Supplementary Note: Serial mutation of a nanobody modelled against an ABM domain-containing protein

The target, an ABM domain-containing protein from Myxococcota, poses a problem of mixed chemistry. At the site studied, a greasy, aromatic hollow (Ala7, Tyr9, Phe55, Trp57, Trp76, Trp85) lies beside acidic residues (Glu64, Glu80, Glu81, Glu84) and two arginines (Arg10, Arg12). A binder must fill the hollow and also answer charges of both signs. All structures and outcomes here were computed; none was measured in an experiment.

Target sequence: MANMVIAVYRPREGHEARLLEVVREHVPALRRLGLATARPPVVLRAKDGSLLEIFEWVSAEAVEKAHHHPEVQKLWARFEEVCEWTPLGALEEAKVPFSHFDLVEF

The binder was a nanobody, which reaches the target through three loops, CDR1 to CDR3. Residues are numbered sequentially along each chain. Each trial altered the working design, meaning the best-ranked version so far.

Starting nanobody: QVQLQESGGGLVQAGGSLRLSCVASGRISSWRVMVWFRQAPGKERKFVAAIQRRYTRYAESVKGRFTISRDNAKNTVHLQMNSLKPEDTAVYYCHSFLPYHPDDYWGKGTQVTVSS

Backbone model:
């Protein structure tokens, strides 16, 4: 069963532009590997500079396959260089109703 | 499924040291993120330190005094706490997750009490 995920990337200082490049490539790469659906991702920017990437895995099994896929691991190493994966609840936007974000377009 | 077990808490005098450990049962992965949180009585649970592969991050209040480290072969994370202060008194919780995986896990906590 396909499932949506909200990933939150807190950029390391000075790596904001590099993070955008990695996110731009992320879902397209997953799609080519059969791990993400054809649904376009939504990318948002929070007030603290974090990016939210909302995208759809083809299944829970696809998430497990990604953890063992060499090409995905190379992509995640690039994420590691430029950001932290952080919980959604760490954003100030998670503490108020009707939060607004900036849309990021590639 | 992952189960987390903290250990190493206790009573210590201000200026002293403690070393906390958190052992994760289940699959070992270098991508597993391990986080320490603490909760003082009557307060919200607060971030202390995190380790994501080779990168660490610390709350400003503990930077320079606490060190997070991990042993991936044993699926264990440690928190070395030096120069302890009474305000470090709290229940310390271990938290764990994998990238993009929906499940996250919390330990039961270990009490740290720092007396003046």

1. Trial 1 combined four mutations: leucine in place of Arg54 and serine in place of Tyr55 in CDR2, and arginine in place of Tyr100 and tyrosine in place of His101 in CDR3. Arg54 had paired with the target's Glu80, Tyr55 had touched Arg12 and Glu80, Tyr100 had filled the aromatic hollow, and His101 had hydrogen-bonded to Glu64. The set was predicted to impair binding severely, so the working design stood. The model could not place this variant reliably, so no new contacts can be described. One plausible factor is the charge that Arg100 would bring to an aromatic hollow.

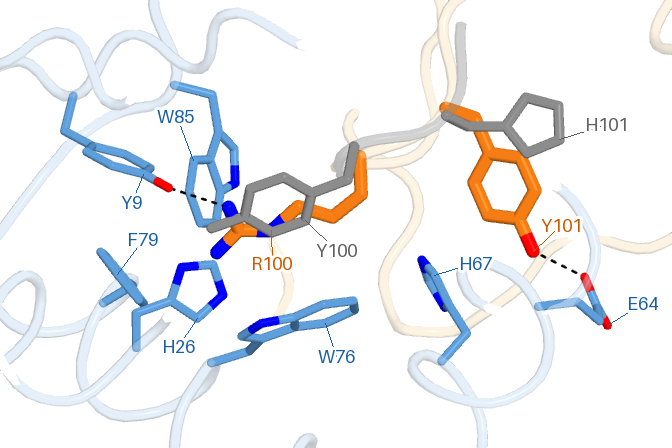
Arginine in place of Tyr100 and tyrosine in place of His101 (old side chains gray, new ones orange), near the target's Tyr9, His26, Glu64 and Trp85 (blue). The close-ups each come from a single predicted structure, whose polar contacts are dashed; the description keeps to bonds found in a majority of the models.

2. Trial 2 placed arginine at Tyr55 and lysine at Arg57 in CDR2, with valine at Phe97 and aspartate at Pro99 in CDR3. Arg57 had formed a salt bridge with the target's Glu84, although it also lay near Arg10. Pro99 had rested on His67, Trp76 and Trp85, while Phe97 had only grazed Trp85. This variant ranked far worse than the working design, which was kept. Again there was no dependable pose. Arg55 may have suffered from like charge, since Tyr55 had sat against the target's Arg12.

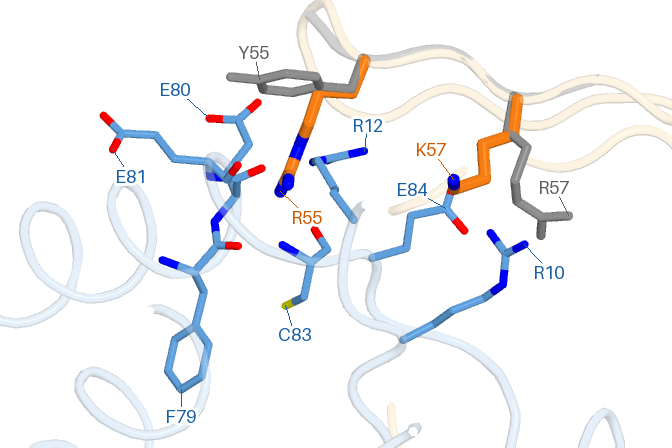
Arginine in place of Tyr55 and lysine in place of Arg57, laid onto the earlier design's pose, near the target's Arg10, Arg12, Glu80 and Glu84.

3. Trial 3 brought histidine in place of Arg53, lysine in place of Tyr55, methionine in place of Tyr100 and leucine in place of His101. Arg53 had held the target's Glu80 through a salt bridge; the other three had the contacts already described. The result was a predicted loss, and the working design was unchanged. Lys55 gained a salt bridge with Glu81, but Met100 kept only Ala7, Phe55 and Trp57. The likeliest reason is that methionine could not replace tyrosine's broad aromatic contact and hydrogen bonds.

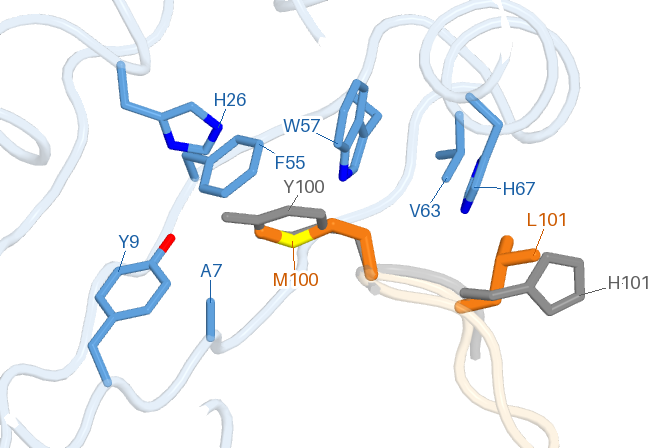
Methionine in place of Tyr100 and leucine in place of His101, near the target's Tyr9, Phe55, Trp57, Val63 and His67.

4. Trial 4 changed CDR1 alone, with aspartate in place of Ser29 and tyrosine in place of Trp31. Ser29 had no lasting contact, whereas Trp31 had covered the target's Gln73, Trp76, Ala77 and Trp85. The pair was expected to be a weaker binder and was not carried forward. Asp29 only brushed His68, and Tyr31 kept just Gln73. The lost contact with two tryptophans probably mattered.

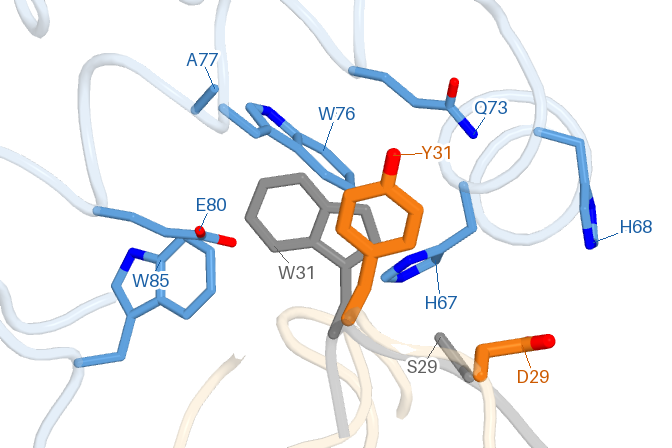
Tyrosine in place of Trp31 and aspartate in place of Ser29, near the target's His68, Gln73, Trp76 and Trp85.

5. Trial 5 paired the same tyrosine in place of Trp31 with lysine in place of His101, which had touched the target's Val63 and hydrogen-bonded to Glu64. It ranked worse, leaving the working design as it was. Lys101 did form a salt bridge with Glu64 and also reached His67. Tyr31, however, met Gln73 and Glu80 and again missed Trp76, which may have outweighed the new charge pair.

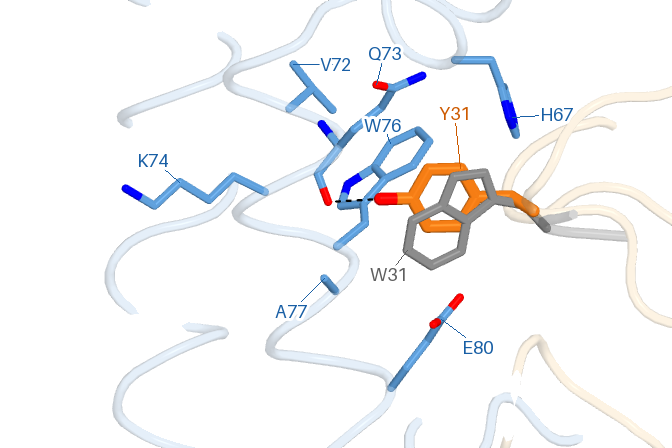
Tyrosine in place of Trp31, near the target's Gln73, Trp76, Ala77 and Glu80.

6. Trial 6 set alanine at Ser29 and leucine at Arg32 in CDR1, and valine at Leu98 and lysine at His101 in CDR3. Neither Ser29 nor Arg32 had a steady contact; Leu98 had leaned on the target's His67. The combination was predicted to improve binding, and all four mutations entered the working design. Lys101 again paired with Glu64, Val98 stayed on His67, and Trp31, unchanged here, now reached His67 too. The new salt bridge may have helped, but the same lysine had been part of a losing pair, so the gain cannot be assigned to it.

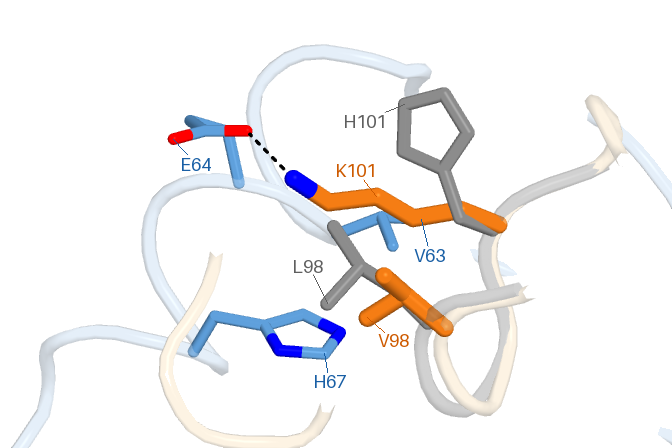
Lysine in place of His101 and valine in place of Leu98, near the target's Val63, Glu64 and His67.

7. Trial 7 put lysine in place of Gln52 and tyrosine in place of Arg53, both in CDR2. Gln52 had hydrogen-bonded to the backbone of the target's Trp85, and Arg53 had paired with Glu80. The outcome was a large predicted loss, and neither mutation was kept. Lys52 took over a salt bridge with Glu80 but lay close to Arg12, while Tyr53 touched Glu80 without pairing with it. Like charge beside Arg12 is one possible cost.

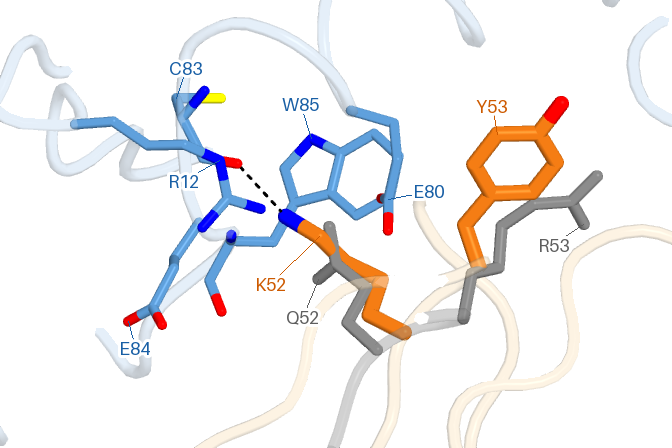
Lysine in place of Gln52 and tyrosine in place of Arg53, near the target's Arg12, Glu80, Cys83 and Trp85.

8. Trial 8 introduced lysine in place of Arg27, leucine in place of Gln52, tyrosine in place of Arg53 and valine in place of Phe97. Arg27 had formed a salt bridge with the target's Glu64. The variant was expected to be a much weaker binder, and the working design held. The whole pose moved: Leu52 lay on Trp76 and Trp85, Tyr53 touched only Gln73, and Lys27 and Val97 had no steady partner. Losing the charge pairs with Glu64 and Glu80 probably contributed.

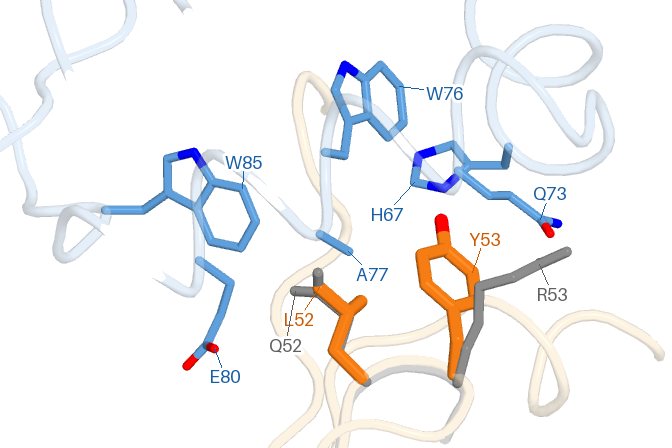
Leucine in place of Gln52 and tyrosine in place of Arg53, with the old binder laid onto the new pose, near the target's Gln73, Trp76, Glu80 and Trp85.

9. Trial 9 joined tryptophan in place of Arg57 with valine in place of Tyr100. Arg57 still bridged to the target's Glu84, and Tyr100 still filled the hollow and hydrogen-bonded to Tyr9 and Trp85. Binding was predicted to weaken greatly, so both mutations were dropped. With no trustworthy pose, the cause stays open, though valine is too small to match tyrosine's reach.

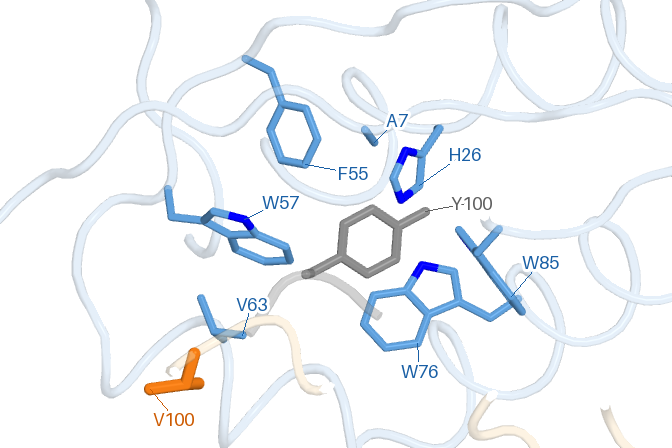
Valine in place of Tyr100, laid onto the earlier design's pose, near the target's Phe55, Trp57, Trp76 and Trp85.

10. Trial 10 returned to CDR1, with aspartate in place of Ala29 and tyrosine in place of Trp31. Ala29 had touched nothing steadily, and Trp31 had met the target's His67, Trp76, Glu80 and Trp85. The pair was predicted to strengthen binding, and both mutations were carried forward. Asp29 now met His67, despite like charge near Glu64, and Tyr31 kept both tryptophans. That retained contact may explain why this pair fared better here than in trial 4, where Tyr31 had lost them.

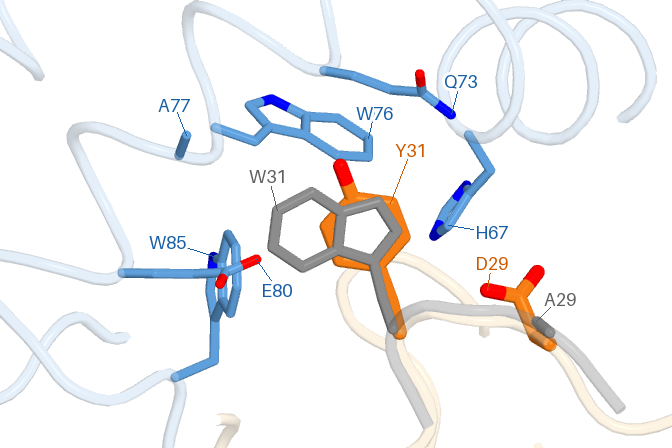
Tyrosine in place of Trp31 and aspartate in place of Ala29, near the target's His67, Trp76, Glu80 and Trp85.

11. Trial 11 tested asparagine in place of Tyr55 and leucine in place of Phe97. Tyr55 had touched the target's Arg12, Glu80 and Glu81; Phe97 had settled on Trp85 and Pro87. This version ranked far worse and was set aside. Asn55 kept Arg12 and hydrogen-bonded to the backbone of Glu80, but Leu97 found no steady contact. Losing two aromatic side chains is a likely cause, though their shares cannot be separated.

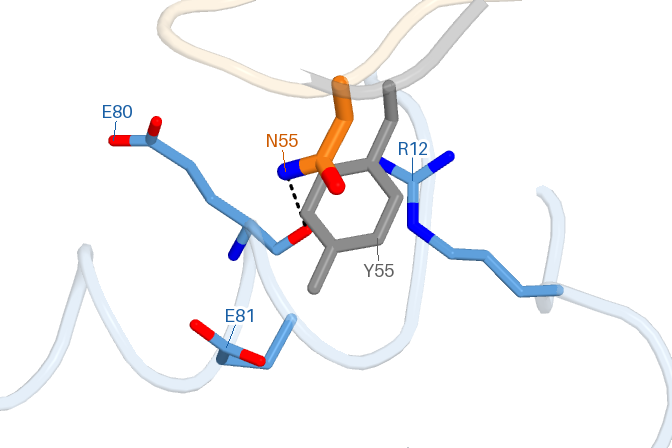
Asparagine in place of Tyr55, near the target's Arg12, Glu80 and Glu81.

12. Trial 12 combined asparagine in place of Tyr31, arginine in place of Ala50, histidine in place of Gln52 and leucine in place of Tyr100. Tyr31 had covered the target's His67, Gln73, Trp76 and Trp85, Ala50 had barely met Glu84, and Gln52 had bonded to the backbone of Cys83 and Trp85. A severe predicted loss followed, and the working design remained. Arg50 gained a salt bridge with Glu84, yet His52 kept only Glu80, Asn31 hardly met the target, and Leu100 retained just Trp76 and Trp85. The shrunken aromatic contact probably outweighed the added charge pair.

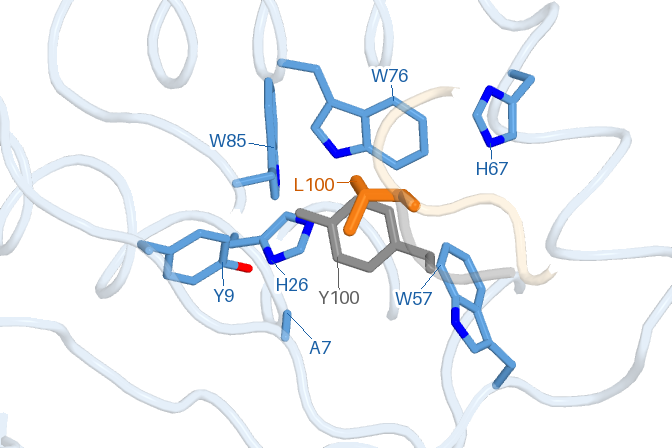
Leucine in place of Tyr100, near the target's Tyr9, Trp57, Trp76 and Trp85.

13. Trial 13 placed leucine at Tyr31 and isoleucine at Val33, both in CDR1. Tyr31 had the contacts just listed, and Val33 had none that lasted. The double mutant ranked better than the working design and replaced it. Leu31 kept His67 and Trp76, while Ile33 reached Trp85. Greasy side chains suit these tryptophans, which may account for part of the gain. In CDR2, Arg54 and Tyr55 also made new polar contacts with Glu81.

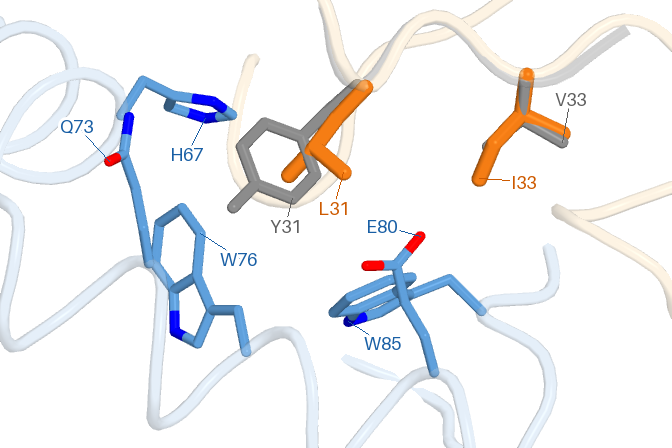
Leucine in place of Tyr31 and isoleucine in place of Val33, near the target's His67, Gln73, Trp76 and Trp85.

14. Trial 14 exchanged two CDR2 residues, with lysine in place of Arg53 and tryptophan in place of Tyr55. Arg53 had bridged to the target's Glu80, and Tyr55 had touched Arg12 and hydrogen-bonded to Glu81. Predicted binding was essentially unchanged, and the working design was retained. Lys53 still touched Glu80 but without the salt bridge, and Trp55 kept only Arg12. The contacts do not show what offset these losses.

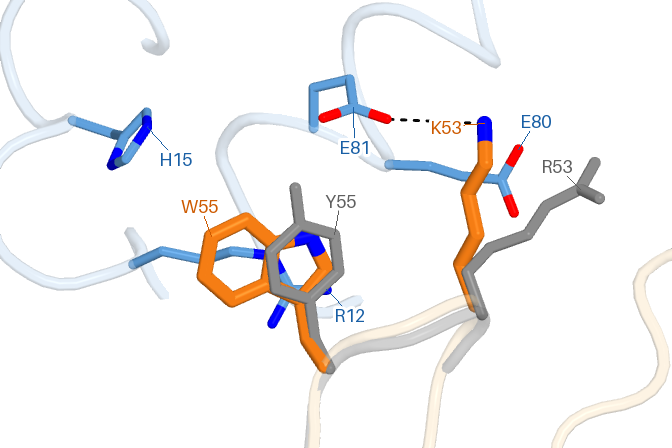
Tryptophan in place of Tyr55 and lysine in place of Arg53, near the target's Arg12, His15, Glu80 and Glu81.

15. Trial 15 set histidine in place of Leu31 and tyrosine in place of Arg54. Leu31 had rested on the target's His67 and Trp76, and Arg54 had paired with Glu81. Binding was predicted to weaken, and neither mutation was adopted. His31 kept His67 but lost Trp76, Tyr54 had no steady contact, and Tyr55 lost its bond to Glu81. The missing positive charge opposite Glu81 is a reasonable partial explanation.

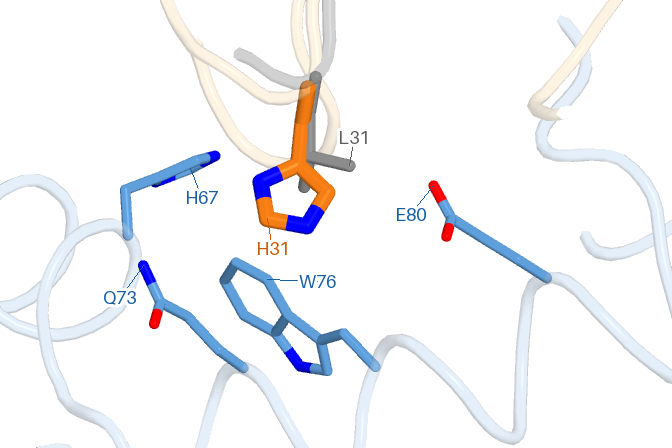
Histidine in place of Leu31, near the target's His67, Gln73, Trp76 and Glu80.

16. Trial 16 paired leucine in place of Phe97 with serine in place of Pro99. Phe97 had lain on the target's Trp85 and Pro87; Pro99 had touched Trp85 and hydrogen-bonded to His67 through its backbone. The pair was expected to be a far weaker binder, and the working design stayed in place. No reliable pose emerged, but both mutations removed greasy surface that had faced Trp85, a likely handicap.

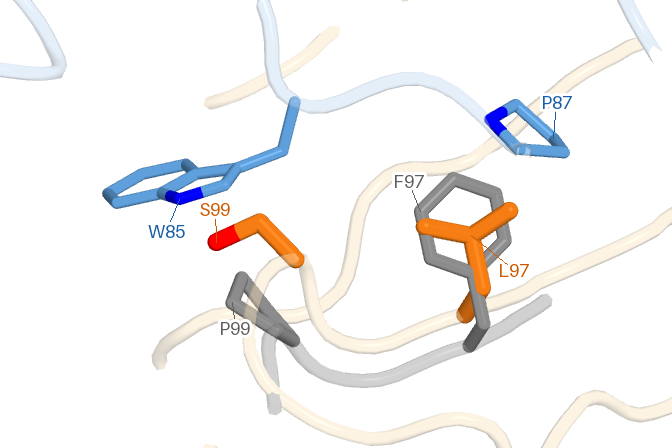
Leucine in place of Phe97 and serine in place of Pro99, laid onto the earlier design's pose, near the target's Trp85 and Pro87.

The best design was therefore the one set in trial 13. It carried Asp29, Leu31, Leu32, Ile33, Val98 and Lys101, and showed a large predicted gain over the starting nanobody.

Final nanobody: QVQLQESGGGLVQAGGSLRLSCVASGRIDSLLIMVWFRQAPGKERKFVAAIQRRYTRYAESVKGRFTISRDNAKNTVHLQMNSLKPEDTAVYYCHSFVPYKPDDYWGKGTQVTVSS

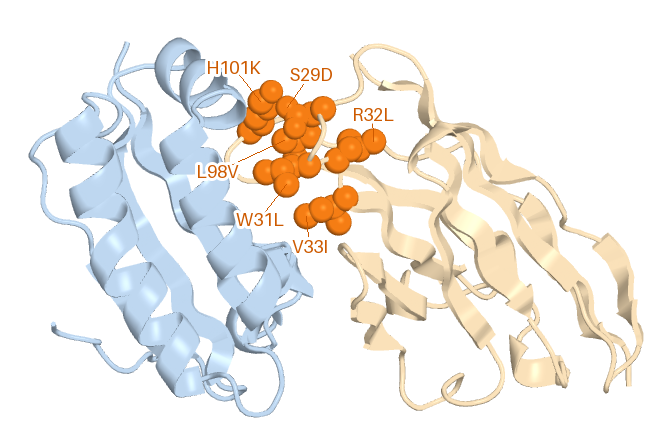
The whole final complex, with the target pale blue, the binder pale orange, and the side chains that differ from the start shown as orange spheres.

Taken together, the predictions favored a binder that fills the aromatic hollow and rings it with matched charges. Tyr100 was its center: arginine, methionine, valine and leucine there all appeared in losing sets. Phe97 and Pro99 supplied greasy contact with the target's Trp85, and no replacement tried at either belonged to a winning set. Position 31 could be tryptophan, tyrosine or leucine, provided it kept touching Trp76; variants that lost that contact ranked worse.

In CDR2, the predictions favored arginine at 54 and 57, facing Glu81 and Glu84, and a positive charge at 53 facing Glu80. An aromatic residue suited position 55, and glutamine suited position 52, where lysine, leucine and histidine all came with large losses. Lys101 matched Glu64, though it appeared in one losing and one winning set. The changes to avoid were charge in the hollow, small side chains in place of large aromatic ones, and the loss of positive charge opposite the glutamates. Because every trial combined mutations, these preferences belong to sets of changes, and no single residue's share was isolated.